# Editing a Nanobody Against a Pseudomonadota Toxin

## The target and the starting design

The target is a protein annotated as a toxin, from Pseudomonadota; the sequence shown may be one domain of it. The binder is a nanobody, a single antibody domain that makes contact largely through three loops, CDR1 to CDR3. Every structure and every outcome described here is computed, and none has been measured.

Target sequence: MLTINGWTILAHPLFLDQLEKLIGAVEELKEKKPHEYQKKPSTKLLAALNKLLFQSIPTDPTAAVYRQGGTLGEAHKHWFRAKFGNGRFRLFFRYSSAEKIIIFAWVNDETKLRTYGSRTDAYKVFKAMLQKGNPPDDWDALCASASDQATVDRLGKSSPPNS

Starting nanobody sequence: QVQLVESGGGLAQAGGSLRLSCAASGRTDGIYFMAWFRQPPGKEREFVAAGYWDSGTTYYADSVKGRFTISRDNAKNTVYLQMNSLKPEDTAVYYCAAKVRLPGGSIPFAVYWGQGTQVTVSS

Here is the predicted structure of the unmutated complex.
Amino acid sequence: MLTINGWTILAHPLFLDQLEKLIGAVEELKEKKPHEYQKKPSTKLLAALNKLLFQSIPTDPTAAVYRQGGTLGEAHKHWFRAKFGNGRFRLFFRYSSAEKIIIFAWVNDETKLRTYGSRTDAYKVFKAMLQKGNPPDDWDALCASASDQATVDRLGKSSPPNS
Amino acid sequence: QVQLVESGGGLAQAGGSLRLSCAASGRTDGIYFMAWFRQPPGKEREFVAAGYWDSGTTYYADSVKGRFTISRDNAKNTVYLQMNSLKPEDTAVYYCAAKVRLPGGSIPFAVYWGQGTQVTVSS
């Protein structure tokens, strides 16, 4: 299992699908334009996301900047989010200080933001996903969803090469 | 260590019922949470239902709410999934999971999985 600053880092399959897709897009850009790809939006987005996943959030997931308050509803204040990509994207996550676990769950789709024209659409979409149970809102169900070996292995393969 | 054994899977017709069982054995005194997951053909494993040992609190995925009921037998360390009004979409391998508190150490919990039991719902 991946550990950073004493935190066990886990990811829900929903987020892993998104992360793997972004990594694949960047790898394709690198093949086609090896001298220019680092300046492309997808590459910058992946770099910002990697910093959140493996540096900023594991430094202190309890930081006030990640609190969304009651935006997902009063029953969902235990969900947090980090903004990136010039405020266009929100990475939703939970943590447990008792278990020293961080679970990354989902990032909003930029296409839906353009369609609705509002950043609040990310919260409406994620709230609806929680109401349907995917990802599960319950901590232990969420933790179980992210803890099977295949899912742990997918996150390990998506980690920066410094490991 | 904890061992989980599922039973009760099989073939059912749409609209029918099945009851799955998950028996926990071994060092079960740390179990506080048990859940059912399923893996449909060609899809990722997904959450179905969960229950907490002490409080009796239960949770359900929206797709099974009102049709499936999780329950347990405290004396036997066994969790059940009563599946009513079955649909072809419920076809999957069903897995039981248990989250267990571990005294001491760097990792305060473990998650154990059963081997899975096949449920097939024909139309």

Residues are numbered sequentially along each chain. In the starting model, CDR1 places Tyr32 and Phe33 against the target's Asp140, and Phe33 also reaches the target's Ala141. From CDR2, Tyr52 hydrogen-bonds to the target's Asp138 and Asp140, while Tyr59 rests on Asp138. CDR3 contributes Lys99, which forms salt bridges with the target's Glu99 and Asp140, and also Pro108, Phe109 and Val111, which cover a less polar stretch that includes the target's Ile101, Cys143 and Ala144. Framework residues complete the interface, among them Phe37, Phe47 and Asp62. The surface being bound is therefore mixed, with acidic side chains beside small and hydrophobic ones.

Each trial below applies one or two edits to the parent sequence, meaning the best design so far.

## Trial 1: G56D

The edit replaces Gly56, a CDR2 residue with no steady contact to the target, with aspartate. It is predicted to diminish binding, and the parent sequence stays as it is. Asp56 makes no steady contact either. Elsewhere, the binder's Tyr52 no longer packs on the target's Asp138, while Lys99 gains packing on Cys143. These shifts explain little; a possible reason is that a negative charge is unwelcome on a loop facing an acidic surface.

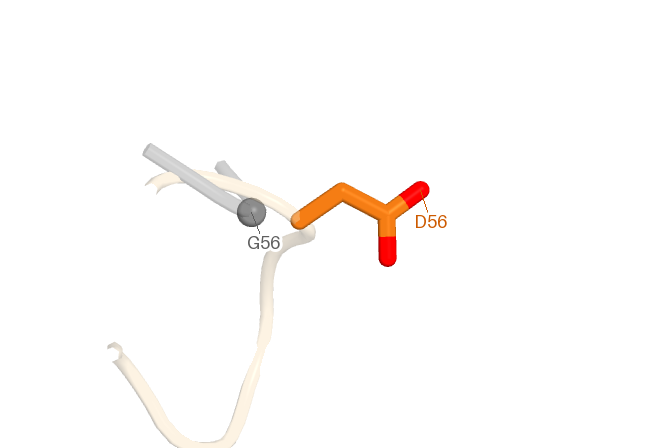
Close-up of G56D, with the old side chain gray, the new one orange and target residues in blue, although none is close enough to be drawn here. Throughout, dashed lines are the polar contacts of just the one model drawn; the text counts only contacts that most of the models share.

## Trial 2: F33K

Phe33, in CDR1, packs on the target's Asp140 and Ala141. This edit exchanges its aromatic ring for the long, charged chain of lysine. The change is predicted to be very harmful and is not kept. The model gives no dependable placement for Lys33, so its contacts cannot be read. Lysine could in principle attract Asp140, but it probably cannot replace the ring's packing.

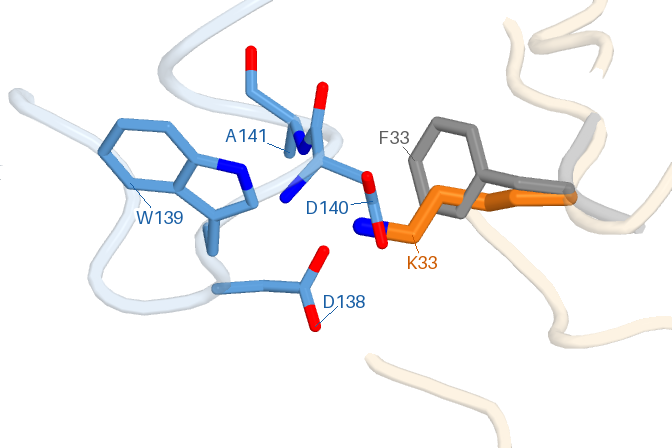
Close-up of F33K, the variant laid onto the earlier design's pose, with target residues Asp138, Trp139, Asp140 and Ala141.

## Trial 3: Y32F/Y52T

Two tyrosines change together. Tyr32 in CDR1 hydrogen-bonds to and packs on the target's Asp140; Tyr52 in CDR2 does the same with both Asp138 and Asp140. Phenylalanine at 32 keeps the ring without the hydroxyl, and threonine at 52 keeps a hydroxyl without the ring. Predicted affinity falls steeply, and the parent sequence is retained. Neither new residue is placed reliably. The pair removes polar and aromatic contacts at once, a plausible cause, but the trial cannot divide the loss between them.

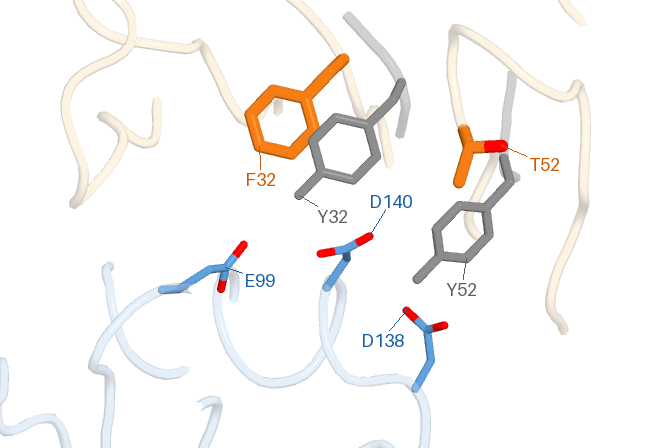
Close-up of Y52T and Y32F, with target residues Glu99, Asp138 and Asp140.

## Trial 4: F33W

Position 33 is edited again, now from phenylalanine to the larger aromatic tryptophan. The starting contacts are those with the target's Asp140 and Ala141. The edit is predicted to be harmless, with binding about level, and the parent sequence keeps Phe33. Trp33 holds both contacts, adds packing on Ala144 and hydrogen-bonds to Asp138. In exchange, the binder's Tyr32 loses its contacts with Asp140, and Phe37 loses Ala144. The gains and losses may roughly cancel.

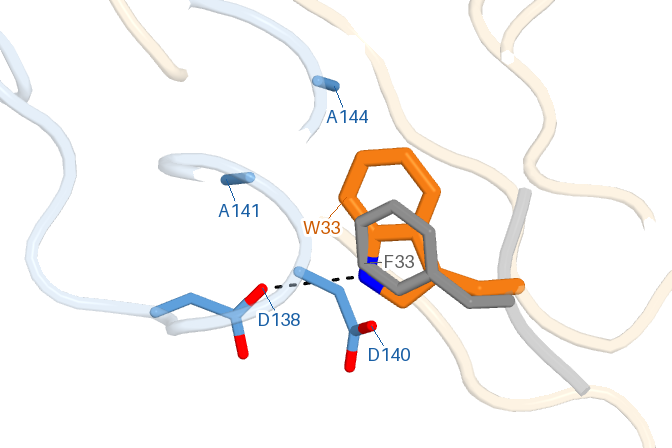
Close-up of F33W, with target residues Asp138, Asp140, Ala141 and Ala144.

## Trial 5: V111Y

Val111, in CDR3, is a compact hydrophobic residue packed on the target's Ala144 and Ser147. The edit puts the much larger tyrosine in its place. Binding is predicted to diminish greatly, so Val111 remains. Tyr111 keeps both contacts and adds Cys143, so a count of its neighbors would mislead. Around it, the binder's Tyr32 comes away from Asp140 and Phe37 trades Ser145 for Pro136. The likely reason is bulk, with the larger side chain disturbing how the rest of the interface settles.

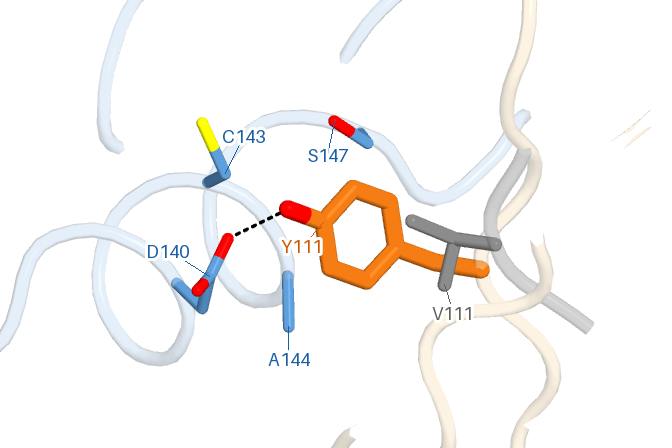
Close-up of V111Y, with target residues Asp140, Cys143, Ala144 and Ser147.

## Trial 6: F33N/K99Q

Here Phe33, with its packing on the target's Asp140 and Ala141, becomes asparagine. At the same time Lys99 in CDR3, which forms salt bridges with the target's Glu99 and Asp140, becomes neutral glutamine. The pair is predicted to be very harmful and is dropped. Neither replacement has a trustworthy position in the model. An aromatic ring and a positive charge disappear together, and either loss could matter.

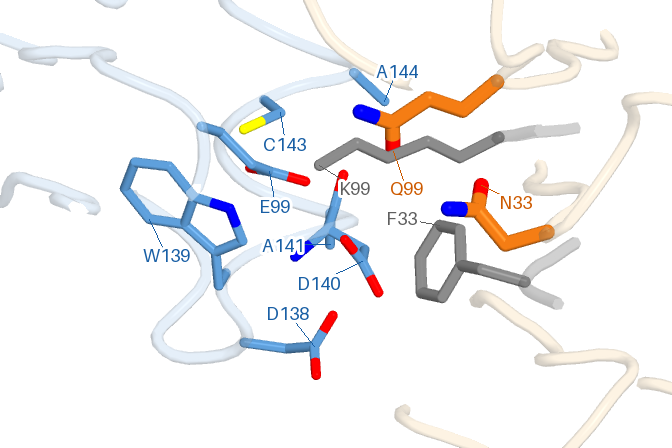
Close-up of K99Q and F33N, with target residues Glu99, Asp138, Trp139, Asp140, Ala141, Cys143 and Ala144.

## Trial 7: K99E/F109S

This trial reverses the charge at Lys99, the partner of the target's Glu99 and Asp140. It also swaps Phe109, a CDR3 ring packed on the target's Glu99, Ile101 and Cys143, for small, polar serine. Predicted affinity is far lower, and the parent sequence is unchanged. The new side chains cannot be located with confidence. Glutamate would be expected to repel the acidic pair, and serine offers little hydrophobic surface, but their shares remain unknown.

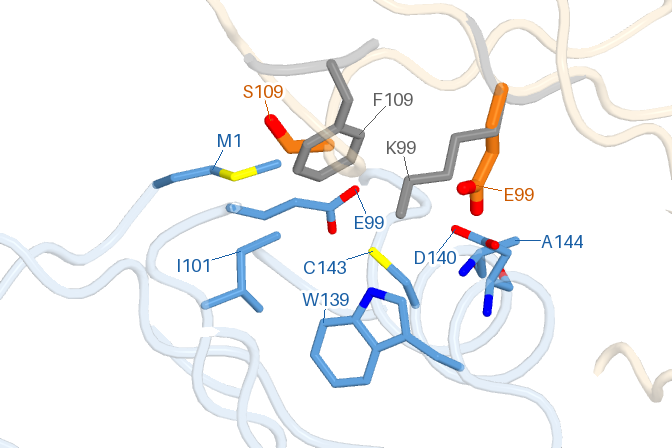
Close-up of K99E and F109S, the variant laid onto the earlier design's pose, with target residues Met1, Glu99, Ile101, Trp139, Asp140, Cys143 and Ala144.

## Trial 8: Y32W

Tyr32, which hydrogen-bonds to and packs on the target's Asp140, is changed alone, to tryptophan. The edit is predicted to be harmful, though not among the most severe, and it is not carried forward. Trp32 has only a marginal contact with Asp140, and the binder's Asp62 loses packing on the target's Lys132. Tryptophan's extra bulk may fit poorly here.

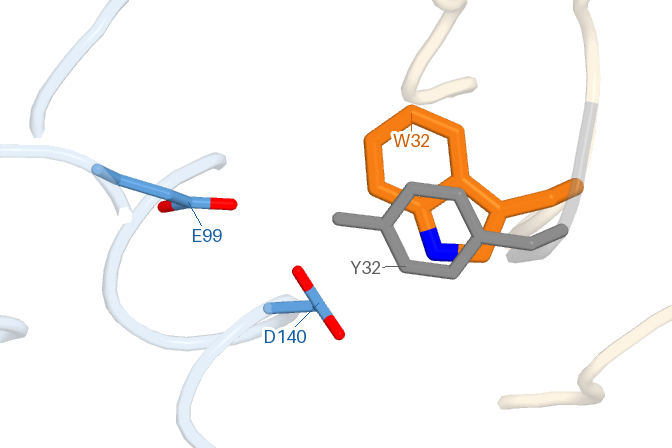
Close-up of Y32W, with target residues Glu99 and Asp140.

## Trial 9: F33N/F109M

Both edits remove a ring: Phe33, against the target's Asp140 and Ala141, becomes asparagine, and Phe109, against Glu99, Ile101 and Cys143, becomes methionine. Binding is predicted to weaken severely, and both phenylalanines stay. No reliable contacts emerge for either new residue. Methionine is still hydrophobic, so the polar asparagine may be the costlier change, but the trial does not separate them.

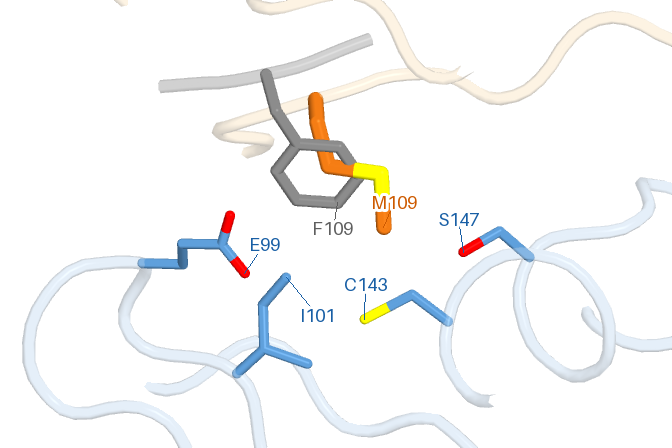
Close-up of F109M, with target residues Glu99, Ile101, Cys143 and Ser147.

## Trial 10: Y52F

The edit takes only the hydroxyl from Tyr52, which hydrogen-bonds to the target's Asp138 and Asp140 and packs on both. For so small a change the predicted harm is large, and Tyr52 is kept. Phe52 has no dependable pose. The probable reason is that a purely hydrophobic ring leaves two acidic residues without a polar partner.

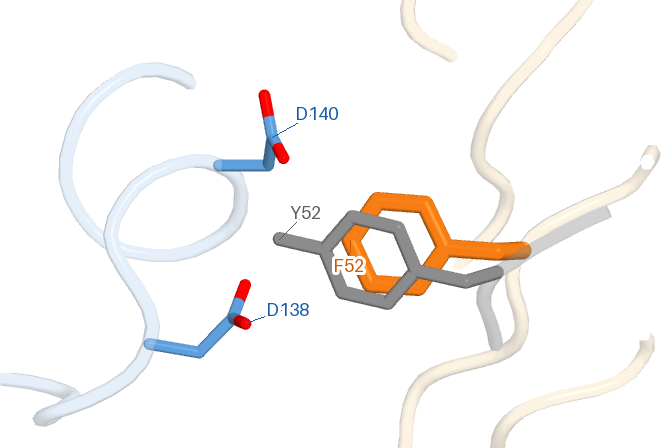
Close-up of Y52F, with target residues Asp138 and Asp140.

## Trial 11: F109Y

The reverse kind of change is made in CDR3: Phe109, packed on the target's Glu99, Ile101 and Cys143, gains a hydroxyl as tyrosine. This edit is predicted to boost binding, and Tyr109 enters the parent sequence. It packs on the same three residues, so the listed contacts do not explain the gain. Tyrosine keeps the ring while adding polarity, which may suit this mixed surface.

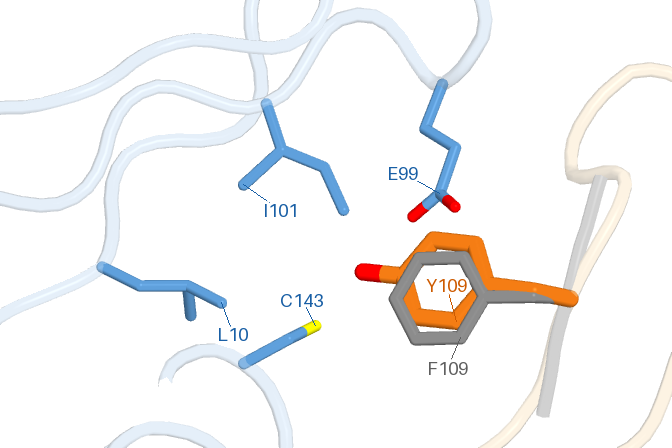
Close-up of F109Y, with target residues Leu10, Glu99, Ile101 and Cys143.

## Trial 12: K99R

With Tyr109 in place, Lys99 becomes arginine, another positively charged residue. The lysine forms salt bridges with the target's Glu99 and Asp140 and packs on the latter. Predicted affinity is lower, and lysine is retained. Arg99 preserves both salt bridges and even adds packing on Cys143, so contacts do not account for the drop. The larger head group may simply be harder to accommodate.

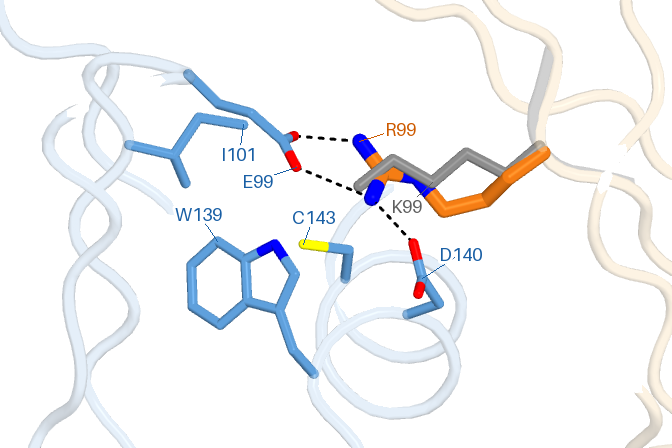
Close-up of K99R, with target residues Glu99, Ile101, Trp139, Asp140 and Cys143.

## Trial 13: F33M

Phe33, still packed on the target's Asp140 and Ala141, is replaced with methionine, which is hydrophobic but flexible and not aromatic. The edit is predicted to be severely harmful, leaving the parent sequence as before. Met33 is not placed with any certainty. Hydrophobicity alone seems insufficient here, perhaps because the flat ring is what suits the site.

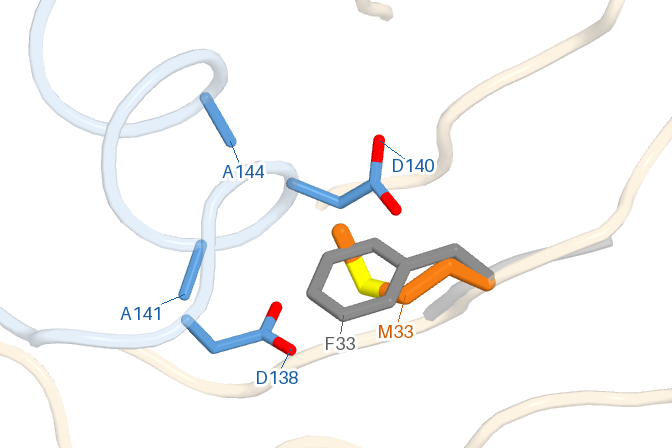
Close-up of F33M, the variant laid onto the earlier design's pose, with target residues Asp138, Asp140, Ala141 and Ala144.

## Trial 14: K99D

Lys99, with its salt bridges to the target's Glu99 and Asp140, now becomes aspartate, with no accompanying edit. Binding is predicted to suffer a large loss, and lysine stays. The model offers no firm position for Asp99. Charge repulsion is the natural inference, since a negative side chain would face two others.

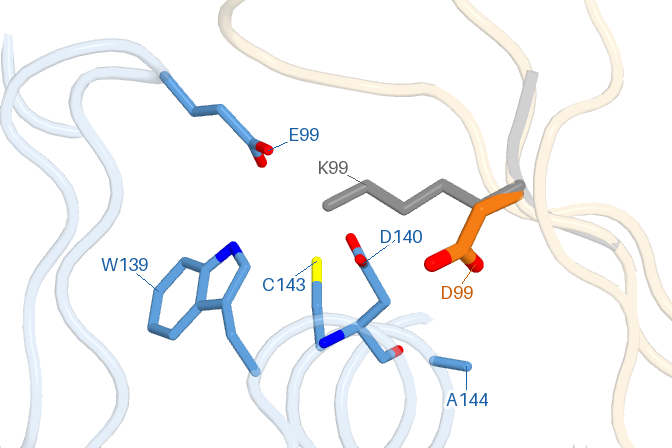
Close-up of K99D, the variant laid onto the earlier design's pose, with target residues Glu99, Trp139, Asp140, Cys143 and Ala144.

## Trial 15: F33I

Isoleucine, branched and hydrophobic, takes the place of Phe33 and its packing on the target's Asp140 and Ala141. Predicted affinity again drops sharply, and the edit is discarded. Where Ile33 would sit is unclear. As with methionine, the missing aromatic ring is the likeliest reason.

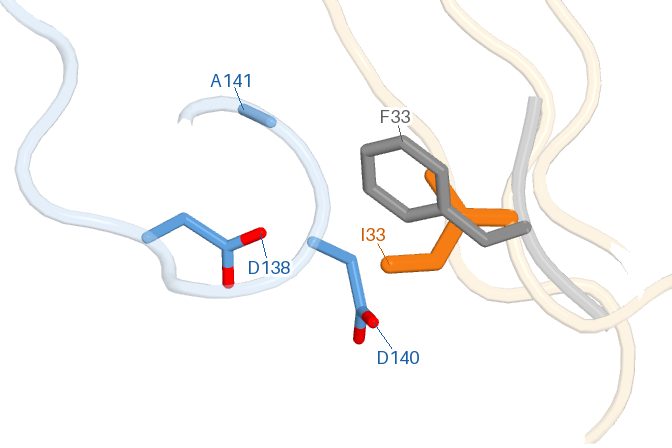
Close-up of F33I, the variant laid onto the earlier design's pose, with target residues Asp138, Asp140 and Ala141.

## Trial 16: K99H/Y109F

One edit turns Lys99, the salt-bridge partner of the target's Glu99 and Asp140, into histidine. The other returns Tyr109, packed on Glu99, Ile101 and Cys143, to the original phenylalanine. Together they are predicted to be very harmful, and the parent sequence keeps Lys99 and Tyr109. Neither replacement is confidently positioned. Phe109 was tolerated in the starting design, so much of the loss probably comes from histidine, which is shorter than lysine and often uncharged.

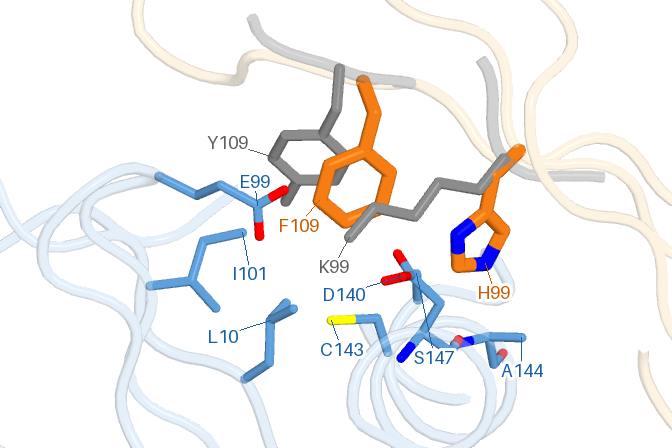
Close-up of K99H and Y109F, with target residues Leu10, Glu99, Ile101, Asp140, Cys143, Ala144 and Ser147.

## Trial 17: I107L

Ile107, in CDR3, has no steady contact with the target. The edit changes it to leucine, an isomer with its branch one carbon further out. Binding is predicted to improve, and Leu107 joins the parent sequence. It packs on the target's Met1, Thr8 and Ile101. The binder's Phe37 also gains Pro136 and Ala141 while losing Ala144, and Tyr32 gives up its contacts with Asp140. New hydrophobic contact is the likely benefit, apparently outweighing that loss.

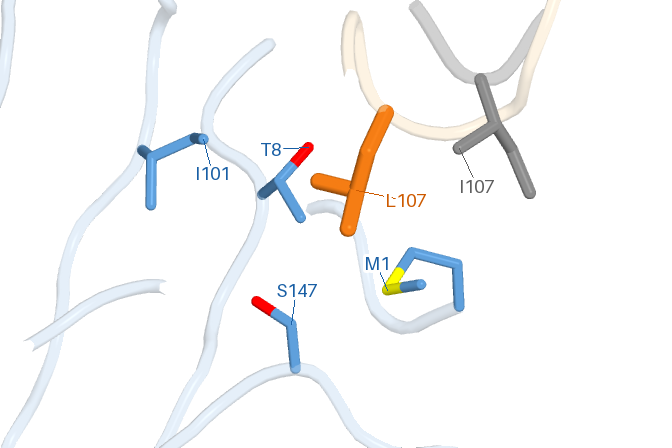
Close-up of I107L, the old binder laid onto the new pose, with target residues Met1, Thr8, Ile101 and Ser147.

## Trial 18: Y52R/Y59H

Two CDR2 tyrosines change. Tyr52 hydrogen-bonds to the target's Asp138 and Asp140 and packs on Asp140; Tyr59 only grazes Asp138. They become arginine and histidine. The pair is predicted to be helpful, and both edits are adopted. Arg52 forms a salt bridge with Asp140, and His59 packs on Asp138. A positive charge at 52 plausibly suits the acidic surface, though the gain cannot be assigned to either edit alone.

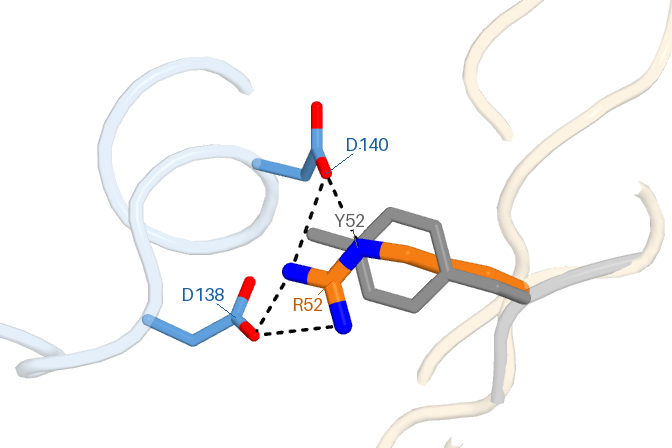
Close-up of Y52R, with target residues Asp138 and Asp140.

## The final design

The best design is the product of this last trial. It carries F109Y, I107L, Y52R and Y59H, and its predicted affinity is far higher than that of the starting nanobody.

Final nanobody sequence: QVQLVESGGGLAQAGGSLRLSCAASGRTDGIYFMAWFRQPPGKEREFVAAGRWDSGTTHYADSVKGRFTISRDNAKNTVYLQMNSLKPEDTAVYYCAAKVRLPGGSLPYAVYWGQGTQVTVSS

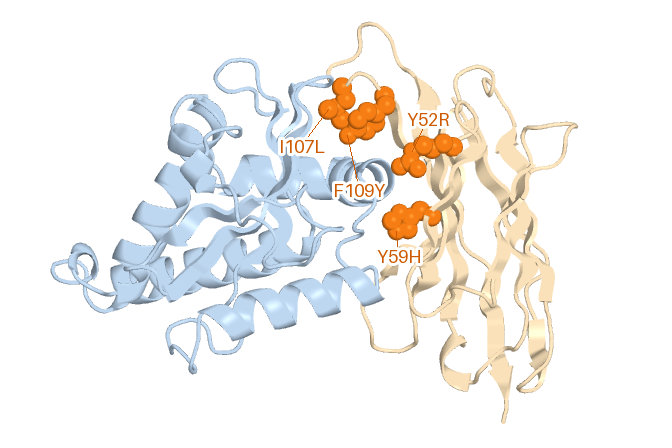
The whole final complex, with the target pale blue, the binder pale orange and the side chains that differ from the start shown as orange spheres.

## What this target wants from a binder

The predictions favor a binder that answers two neighboring surfaces differently. Against the target's acidic residues, Glu99, Asp138 and Asp140, they favor positive or hydrogen-bonding side chains. Lysine is the best residue tried at binder position 99: arginine is worse, aspartate far worse, and glutamine, glutamate and histidine appear only in poor pairs. Position 52 needs a polar partner for the aspartates, either tyrosine or, when paired with His59, arginine; phenylalanine fails there. An added acid at position 56 is also unfavorable.

Position 33 calls for an aromatic ring. Phenylalanine and tryptophan are about equal, while lysine, methionine and isoleucine each cost a great deal. At position 32, tryptophan is worse than tyrosine, yet Tyr32's contact with Asp140 can be lost without lowering predicted affinity.

Against the less polar surface around the target's Met1, Ile101, Cys143 and Ala144, CDR3 does best with leucine at 107 and tyrosine at 109, where the final model also shows a hydrogen bond to the target's Ser147. Position 111 favors compact valine over bulky tyrosine. That last case carries a general caution: more contacts do not guarantee stronger predicted binding.